Scientist: The target is a DUF4468 domain-containing protein from the Chryseobacterium group, possibly a single domain of it: MKKILLFAILISGLFSSQTANEFSLTKENGLTDYVVTETPNKTKEEIYKKTLDWINRTYQRADDVIQGQIENEYVRFQGVDKSSLCKNPNNNLIFTCIEIRYQIEISVKDGKYKFDVLETEQHNYMYPKFSSNPWMPLEYKFDKKGNVKPQKVSELPREYNRLNENLKDYILNGAETNVKNDW

The starting design is a 93-residue minibinder: SAVLAMLEALLAYVEDLGDDDNDDENKKIQEKLEEIINEAAKEYLKNKGTKKGDETLEILKDLAPISLFFDINYNKKMLKMALKFVIEKIKSQ

Here is the predicted structure of the unmutated complex.
């Protein structure tokens, strides 16, 4: 639950080399908690505005996903990934995915932003029958070689990297106010 | 039914195991879960369009996420609880 992710965040914050270039999942550090992305020549106000615009474009009901914000400082939002942790049994009849809920906080400064994954949870398929909580901590283990078991869990940092690259591209190249509206 | 007998056998097997992570045990459990899902899929297809087919489809919908969940966490305690639930559901049909 939050404690596992919070513990990983605290451990990552204690290590002096906390600025990762991408999200990964390693035995030593767990899931990367944040990535700082350079956005040359962008003010914090511009980055913040484009981040809000990006959230509105990426999630169908942005008002429902935003969990907190301070203008020109940060925005925190919650999303659900429905497609990364999936299994297609040999019979091809039942394609099954585990929903992953995440909370992300984007903090902005002149020329850069921090993409901070505050929580990652998996849907508890035993809810409500055997649990009062529909969400549980993402559980995984590492083999002797340091690879995550099962390998499917490695799709999660790939999704966070995809989201962050999409945000970066939007901040640098998207939402031009001069786009023609000839319709 | 063959699916019920297979589920009961898997539950009995897992109940004889310790809850500790064991790669060989996990692989065997995963293989048995796949076998049960495949048998349920065969039974569904044979009975498609009938009440029995509908009941089998509901069991398949339970088993698929159980298998995926175990693939991620190898949690034998949760697996045993889930198997007992599905077994009881089948017996109540």
């Amino acid at each position: 639950m939050k404690k596992i992710l919070l513990f990983a965040i605290l451990i990552s914050g204690l290590f002096s080399s906390q600025t990762a270039n991408e999200f990964s999942l390693t035995k030593e550090n767990g899931l990367t908690d944040y990535v700082v992305t350079e956005t040359p020549n962008k003010t914090k106000e511009e980055i913040y505005k484009k981040t809000l615009d990006w959230i509105n474009r990426t999630y169908q009901r942005a008002d429902d996903v935003i969990q907190g914000q301070i203008e020109n400082e940060y925005v925190r939002f919650q999303g659900v990934d429905k497609s990364s942790l999936c299994k297609n049994p040999n019979n091809n009849l039942i394609f099954t995915c585990i929903e992953i809920r995440y909370q992300i906080e984007i903090s902005v400064k002149d020329g850069k932003y921090k993409f901070d994954v505050l929580e990652t949870e998996q849907h508890n398929y035993m809810y409500p029958k055997f649990s009062s909580n529909p969400w549980m901590p993402l559980e995984y283990k590492f083999d002797k070689k340091g690879n995550v078991k099962p390998q499917k869990v490695s799709e999660l940092p790939r999704e966070y990297n995809r989201l962050n690259e999409n945000l970066k591209d939007y901040i640098l190249n998207g939402a031009e106010t001069n786009v023609k509206n000839d319709w | 039914s063959a699916v019920l007998a297979m589920l009961e056998a898997l539950l009995a097997y897992v109940e004889d195991l310790g809850d500790d992570d064991n790669d060989d045990e996990n692989k065997k459990i995963q293989e048995k879960l796949e076998e049960i899902i495949n048998e349920a899929a065969k039974e569904y297809l044979k009975n498609k369009g009938t009440k029995k087919g509908d009941e089998t489809l509901e069991i398949l919908k339970d088993l698929a996420p159980i298998s995926l969940f175990f693939d991620i966490n190898y949690n034998k305690k949760m697996l045993k609880m889930a198997l007992k639930f599905v077994i009881e559901k089948i017996k109540s049909q």

How does it sit?

Colleague: All the structures and binding effects here come from prediction rather than measurement. Binder helix 3 lies across the target's strands, with L68 against target C86, K87, T96, C97 and I98, and I72 against target L85, P150 and V153. Helices 2 and 4 touch target loops, while binder D21 and D23 form salt bridges with target K149.

Scientist: What does L68F do?

Colleague: It is predicted to destabilize the complex severely. Leucine nestles among the target's strand residues, whereas the phenylalanine variant has no reliable pose. The rigid ring may be too bulky there.

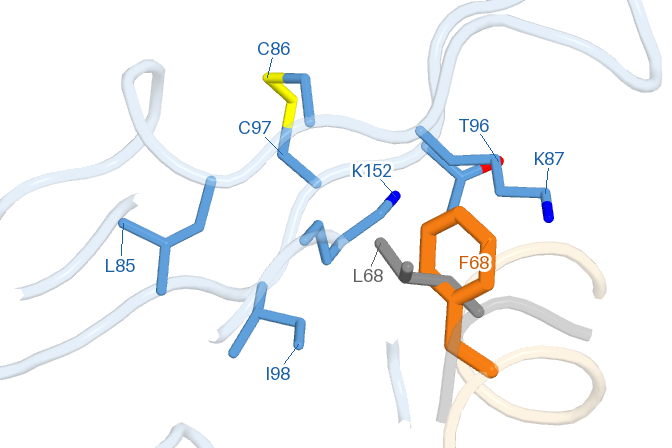
L68F near target C86, K87, T96 and I98, with the old side chain gray, the new one orange and target residues blue. Throughout, dashed lines are the polar contacts of just the one model drawn; the discussion ignores those that don't recur across predictions.

Scientist: And S67E, also in helix 3?

Colleague: Predicted binding is improved. Serine hydrogen-bonds to target K87; glutamate lies along that lysine and forms a salt bridge with it. The added reach and complementary charge probably help. This becomes the best design so far.

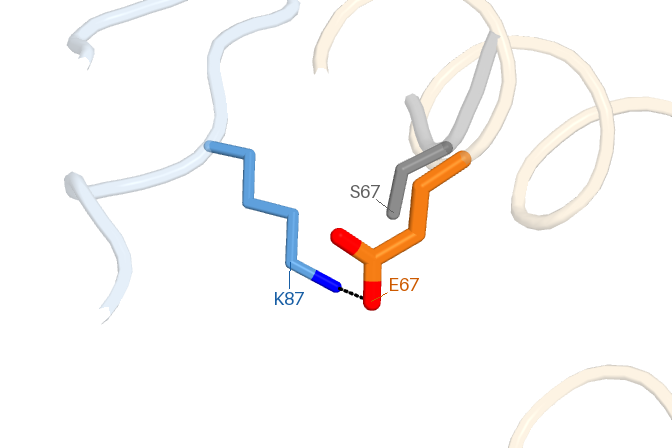
S67E beside target K87.

Scientist: What about N75V, in the loop after that helix?

Colleague: Predicted binding is sharply reduced. The asparagine only grazes target E139, yet valine leaves the complex without a dependable placement. The contacts don't explain this, though a branched side chain might disfavor the loop's shape.

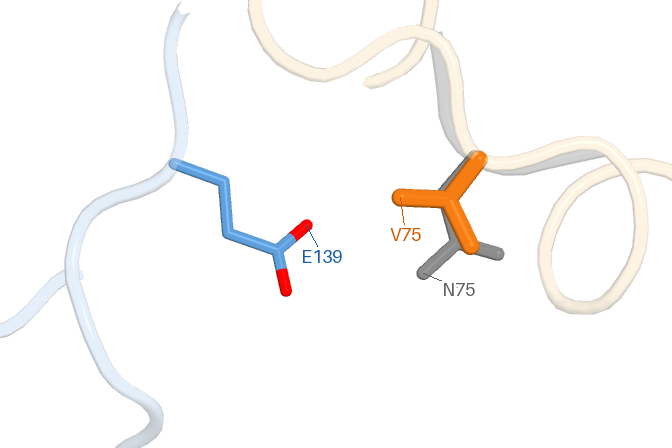
N75V near target E139.

Scientist: How does P65Q fare?

Colleague: It is predicted to stabilize the complex. Proline simply rests on target T96, while glutamine hydrogen-bonds to it and lies against target Y125. Binder L60 also regains contact with target I94. The polar amide seems well matched to threonine's hydroxyl, and Q65 is carried forward with E67.

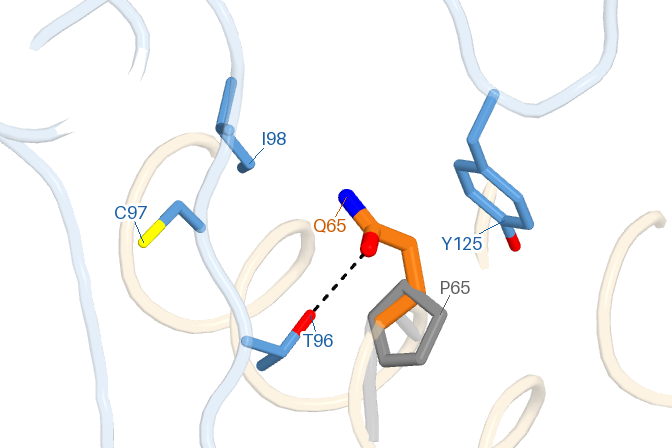
P65Q with target T96, C97, I98 and Y125.

Scientist: Does I72L make a difference?

Colleague: Yes, predicted binding is reduced. Leucine keeps isoleucine's contacts with target L85 and P150 but trades V153 for I98. Both side chains are hydrophobic and equal in size, so the position of the branch probably matters. Isoleucine stays.

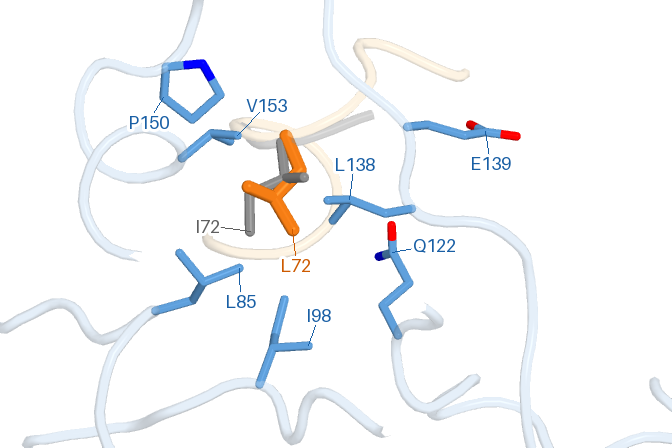
I72L among target L85, I98, P150 and V153.

Scientist: What happens with A64M?

Colleague: The mutation is predicted to destabilize the complex greatly. Alanine sits against target I94 and T96, and with methionine no trustworthy arrangement emerges. Helix 3 likely passes too close to the target here to fit a long side chain.

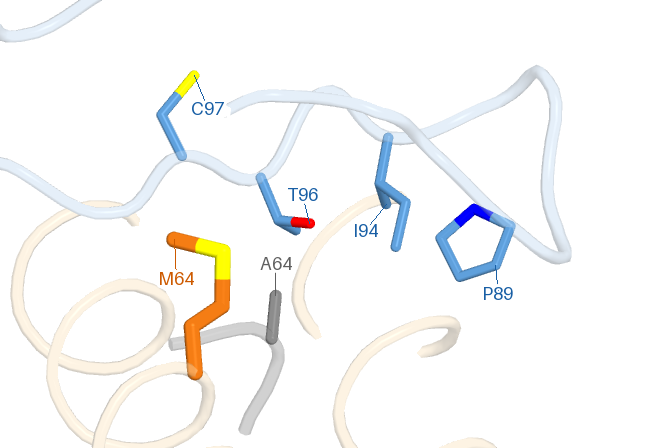
A64M near target P89, I94, T96 and C97.

Scientist: Back at position 67, what about E67Y?

Colleague: Predicted binding is heavily reduced. Glutamate pairs with target K87, but the tyrosine variant cannot be placed with confidence. Lost charge is unlikely to be the whole reason, since neutral serine is tolerated, so the ring's bulk may contribute.

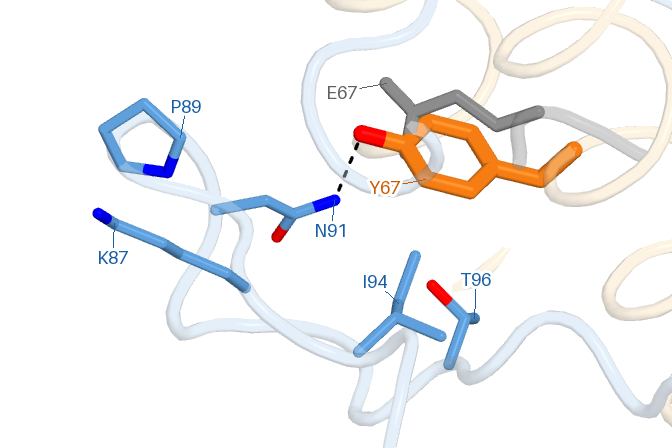
E67Y near target K87, P89, N91 and I94.

Scientist: And L68Y?

Colleague: It is predicted to destabilize the complex substantially. The binder shifts, and tyrosine gives up leucine's contacts with target C86, T96 and C97. It touches target I98, Q122 and P150 and hydrogen-bonds to the backbone of target E139. Despite new contacts elsewhere, the salt bridges to target K149 and the hydrogen bond from binder Q65 to target T96 disappear. As with phenylalanine, the ring seems not to fit leucine's site.

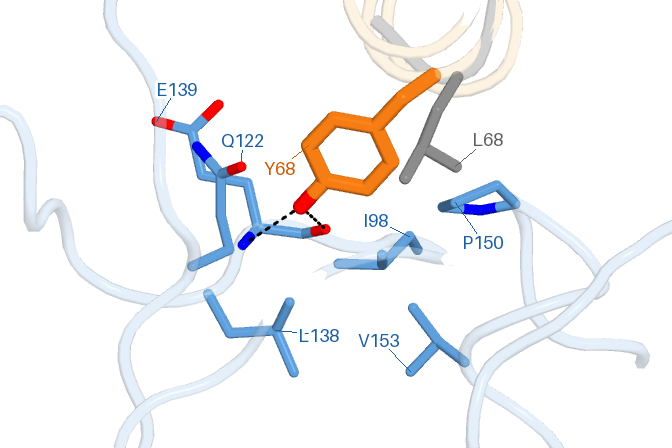
L68Y with target I98, Q122, E139 and P150.

Scientist: How about N73D, at the end of helix 3?

Colleague: Predicted binding is much reduced. In the best design so far, asparagine hydrogen-bonds to target Q122, while aspartate merely brushes target K141. The binder moves, again losing its links to target K149 and T96. Aspartate's side chain cannot donate a hydrogen bond, and its charge may be unwelcome near target E139.

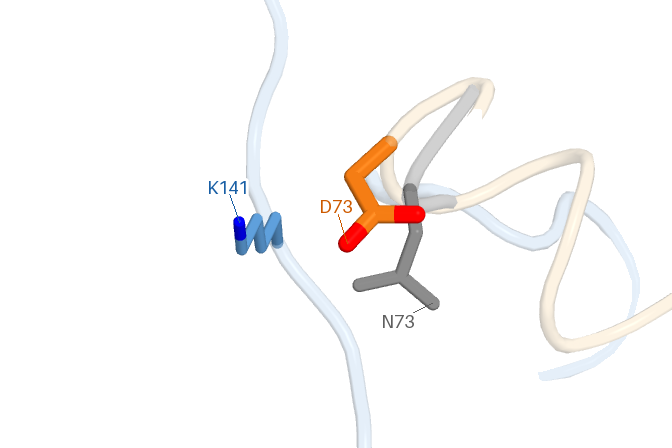
N73D near target K141.

Scientist: In helix 4, what does A82S do?

Colleague: Predicted binding is essentially unchanged. Both residues lie against target Y125, and serine adds a hydrogen bond to it. That bond may only repay the cost of taking the hydroxyl out of water. Alanine is retained.

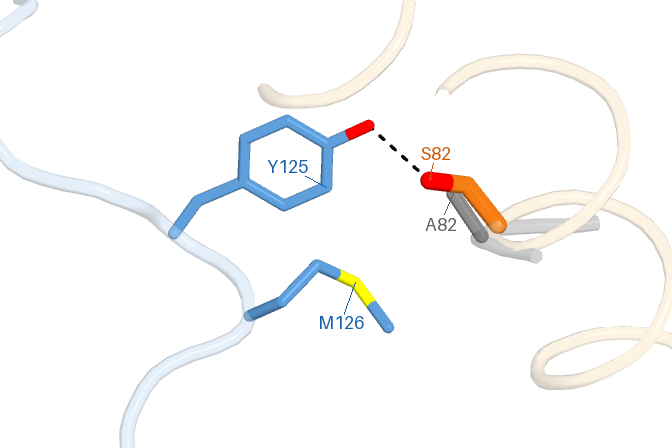
A82S beside target Y125 and M126.

Scientist: What comes of D71E, in helix 3?

Colleague: This one is predicted to stabilize the complex. Aspartate forms a salt bridge with target K87. Glutamate keeps it, adds another with target K152 and touches target P150, although binder I72 loses contact with target V153. The extra methylene apparently lets the charge reach both lysines. E71 joins Q65 and E67 in the best design so far.

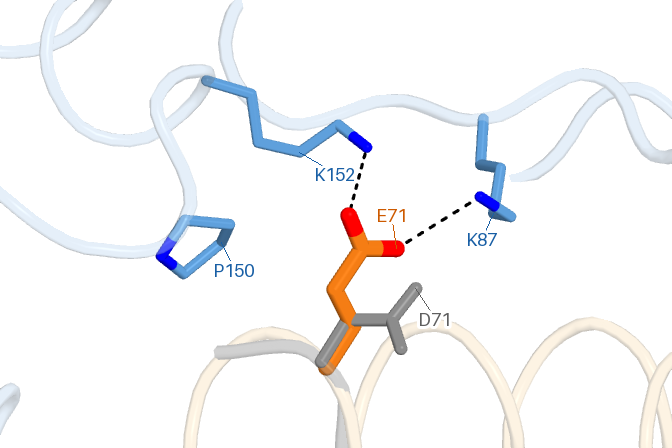
D71E with target K87, P150 and K152.

Scientist: And if the mutation is L68D?

Colleague: Predicted binding is reduced. The pose changes, and aspartate leaves leucine's site to touch target P150 and form a salt bridge with target K152. Binder A64 loses target I94, and the bridges to target K149 break. The new charge pair may explain why this costs less than the aromatics, but it doesn't appear to replace leucine's hydrophobic fit.

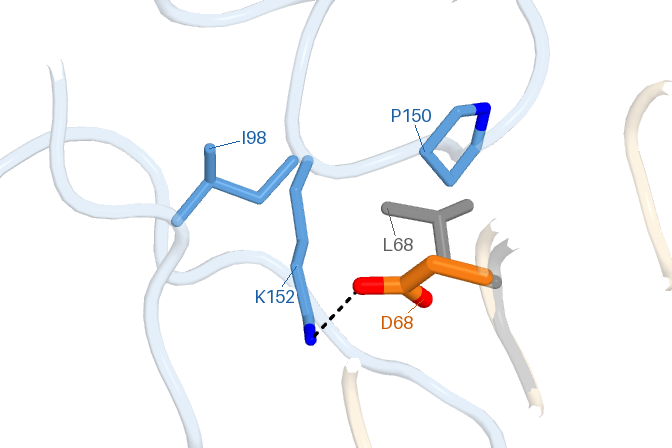
L68D near target I98, P150 and K152.

Scientist: What about Y74W, in the adjoining loop?

Colleague: It is predicted to destabilize the complex. Tyrosine lies against target K149 and P150; tryptophan keeps K149 but swaps P150 for K141. Binder N73 also loses a backbone hydrogen bond to target K141, suggesting that the larger ring disturbs its neighbor.

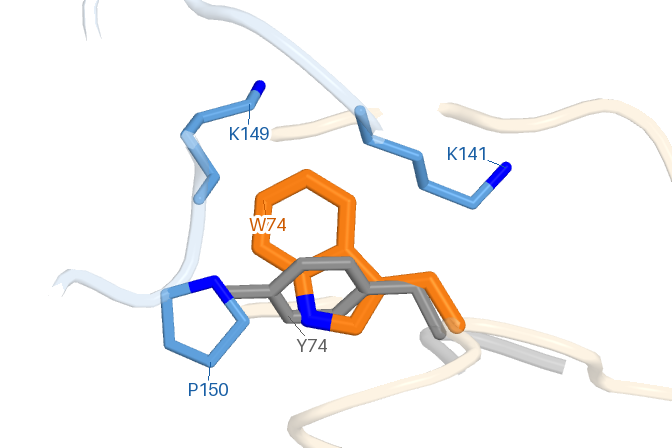
Y74W with target K141, K149 and P150.

Scientist: Over in helix 2, does L45R matter?

Colleague: Predicted binding stays about the same. Leucine rests against target L93, which arginine hardly reaches, so this hydrophobic contact probably contributes little. The design keeps leucine.

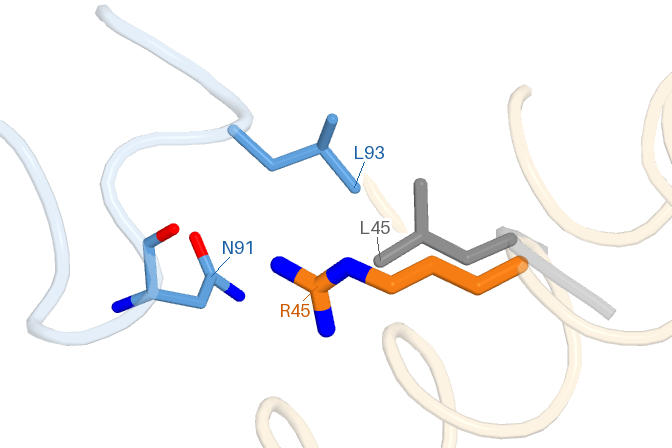
L45R near target N91 and L93.

Scientist: What is the effect of I72A?

Colleague: Predicted binding is greatly reduced. In the best design so far, isoleucine touches target I98 and K152, whereas alanine touches target E139 and P150. Neighboring binder residues gain contacts, but the bridges to target K149 are lost, as is the contact of binder A64 with target I94. A methyl group is probably too small to fill this space.

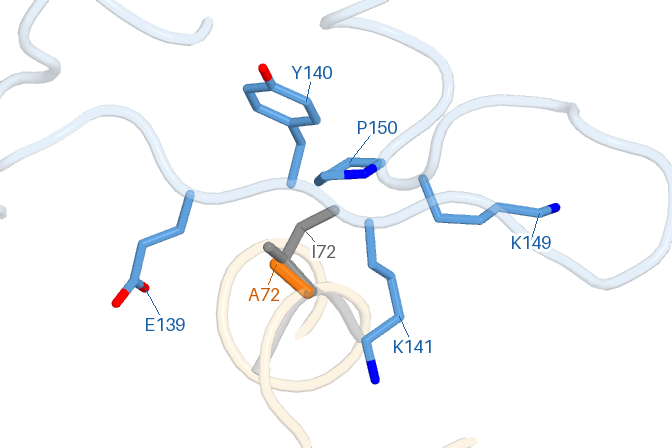
I72A near target E139, K141, K149 and P150.

Scientist: And I72S?

Colleague: That is predicted to destabilize the complex strongly. Serine also exchanges target I98 and K152 for E139 and P150, and the binder shifts. New backbone hydrogen bonds to target Y125 don't appear to offset the lost links to target K149 and T96. Together with alanine and leucine, this suggests that both isoleucine's size and its shape count.

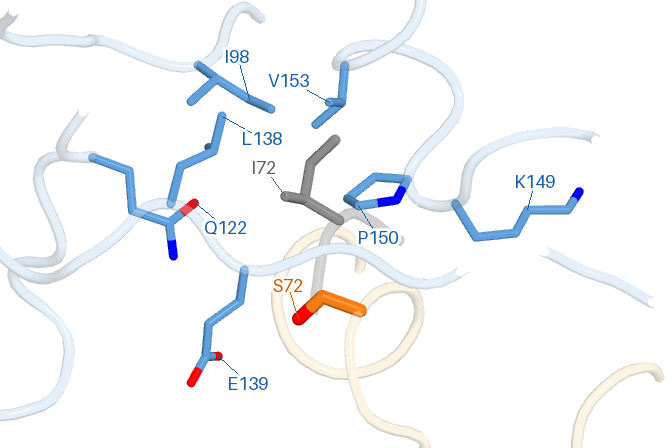
I72S among target I98, E139, K149 and P150.

Scientist: Which design is best overall?

Colleague: The one carrying P65Q, S67E and D71E, which has a confidently modelled interface and much improved predicted binding over the start: SAVLAMLEALLAYVEDLGDDDNDDENKKIQEKLEEIINEAAKEYLKNKGTKKGDETLEILKDLAQIELFFEINYNKKMLKMALKFVIEKIKSQ

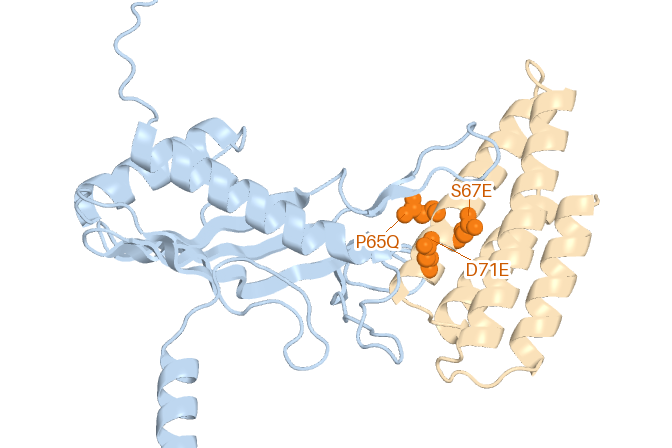
The final complex, with the target pale blue, the binder pale orange and side chains that differ from the start as orange spheres.

Scientist: So what does this target want from a binder?

Colleague: The predictions favor an interface carried by helix 3, with closely fitting aliphatic side chains: small A64 against target I94 and T96, L68 on the strands around target C97, and I72 against target I98 and K152. Around these, they favor Q65 to hydrogen-bond with target T96, and glutamates facing the target's lysines. In the final model, E71 bridges target K87 and K152, while E67 lies along K87 without its earlier salt bridge.

They also favor keeping binder N73, Y74 and N75, and the bridges from D21 and D23 to target K149 often vanish in poorer variants. Binder positions 45 and 82 tolerate the mutations tried. The predicted liabilities are bulk at 64, aromatic rings at 67 and 68, aspartate at 68 or 73, a smaller or differently branched residue at 72, tryptophan at 74 and valine at 75.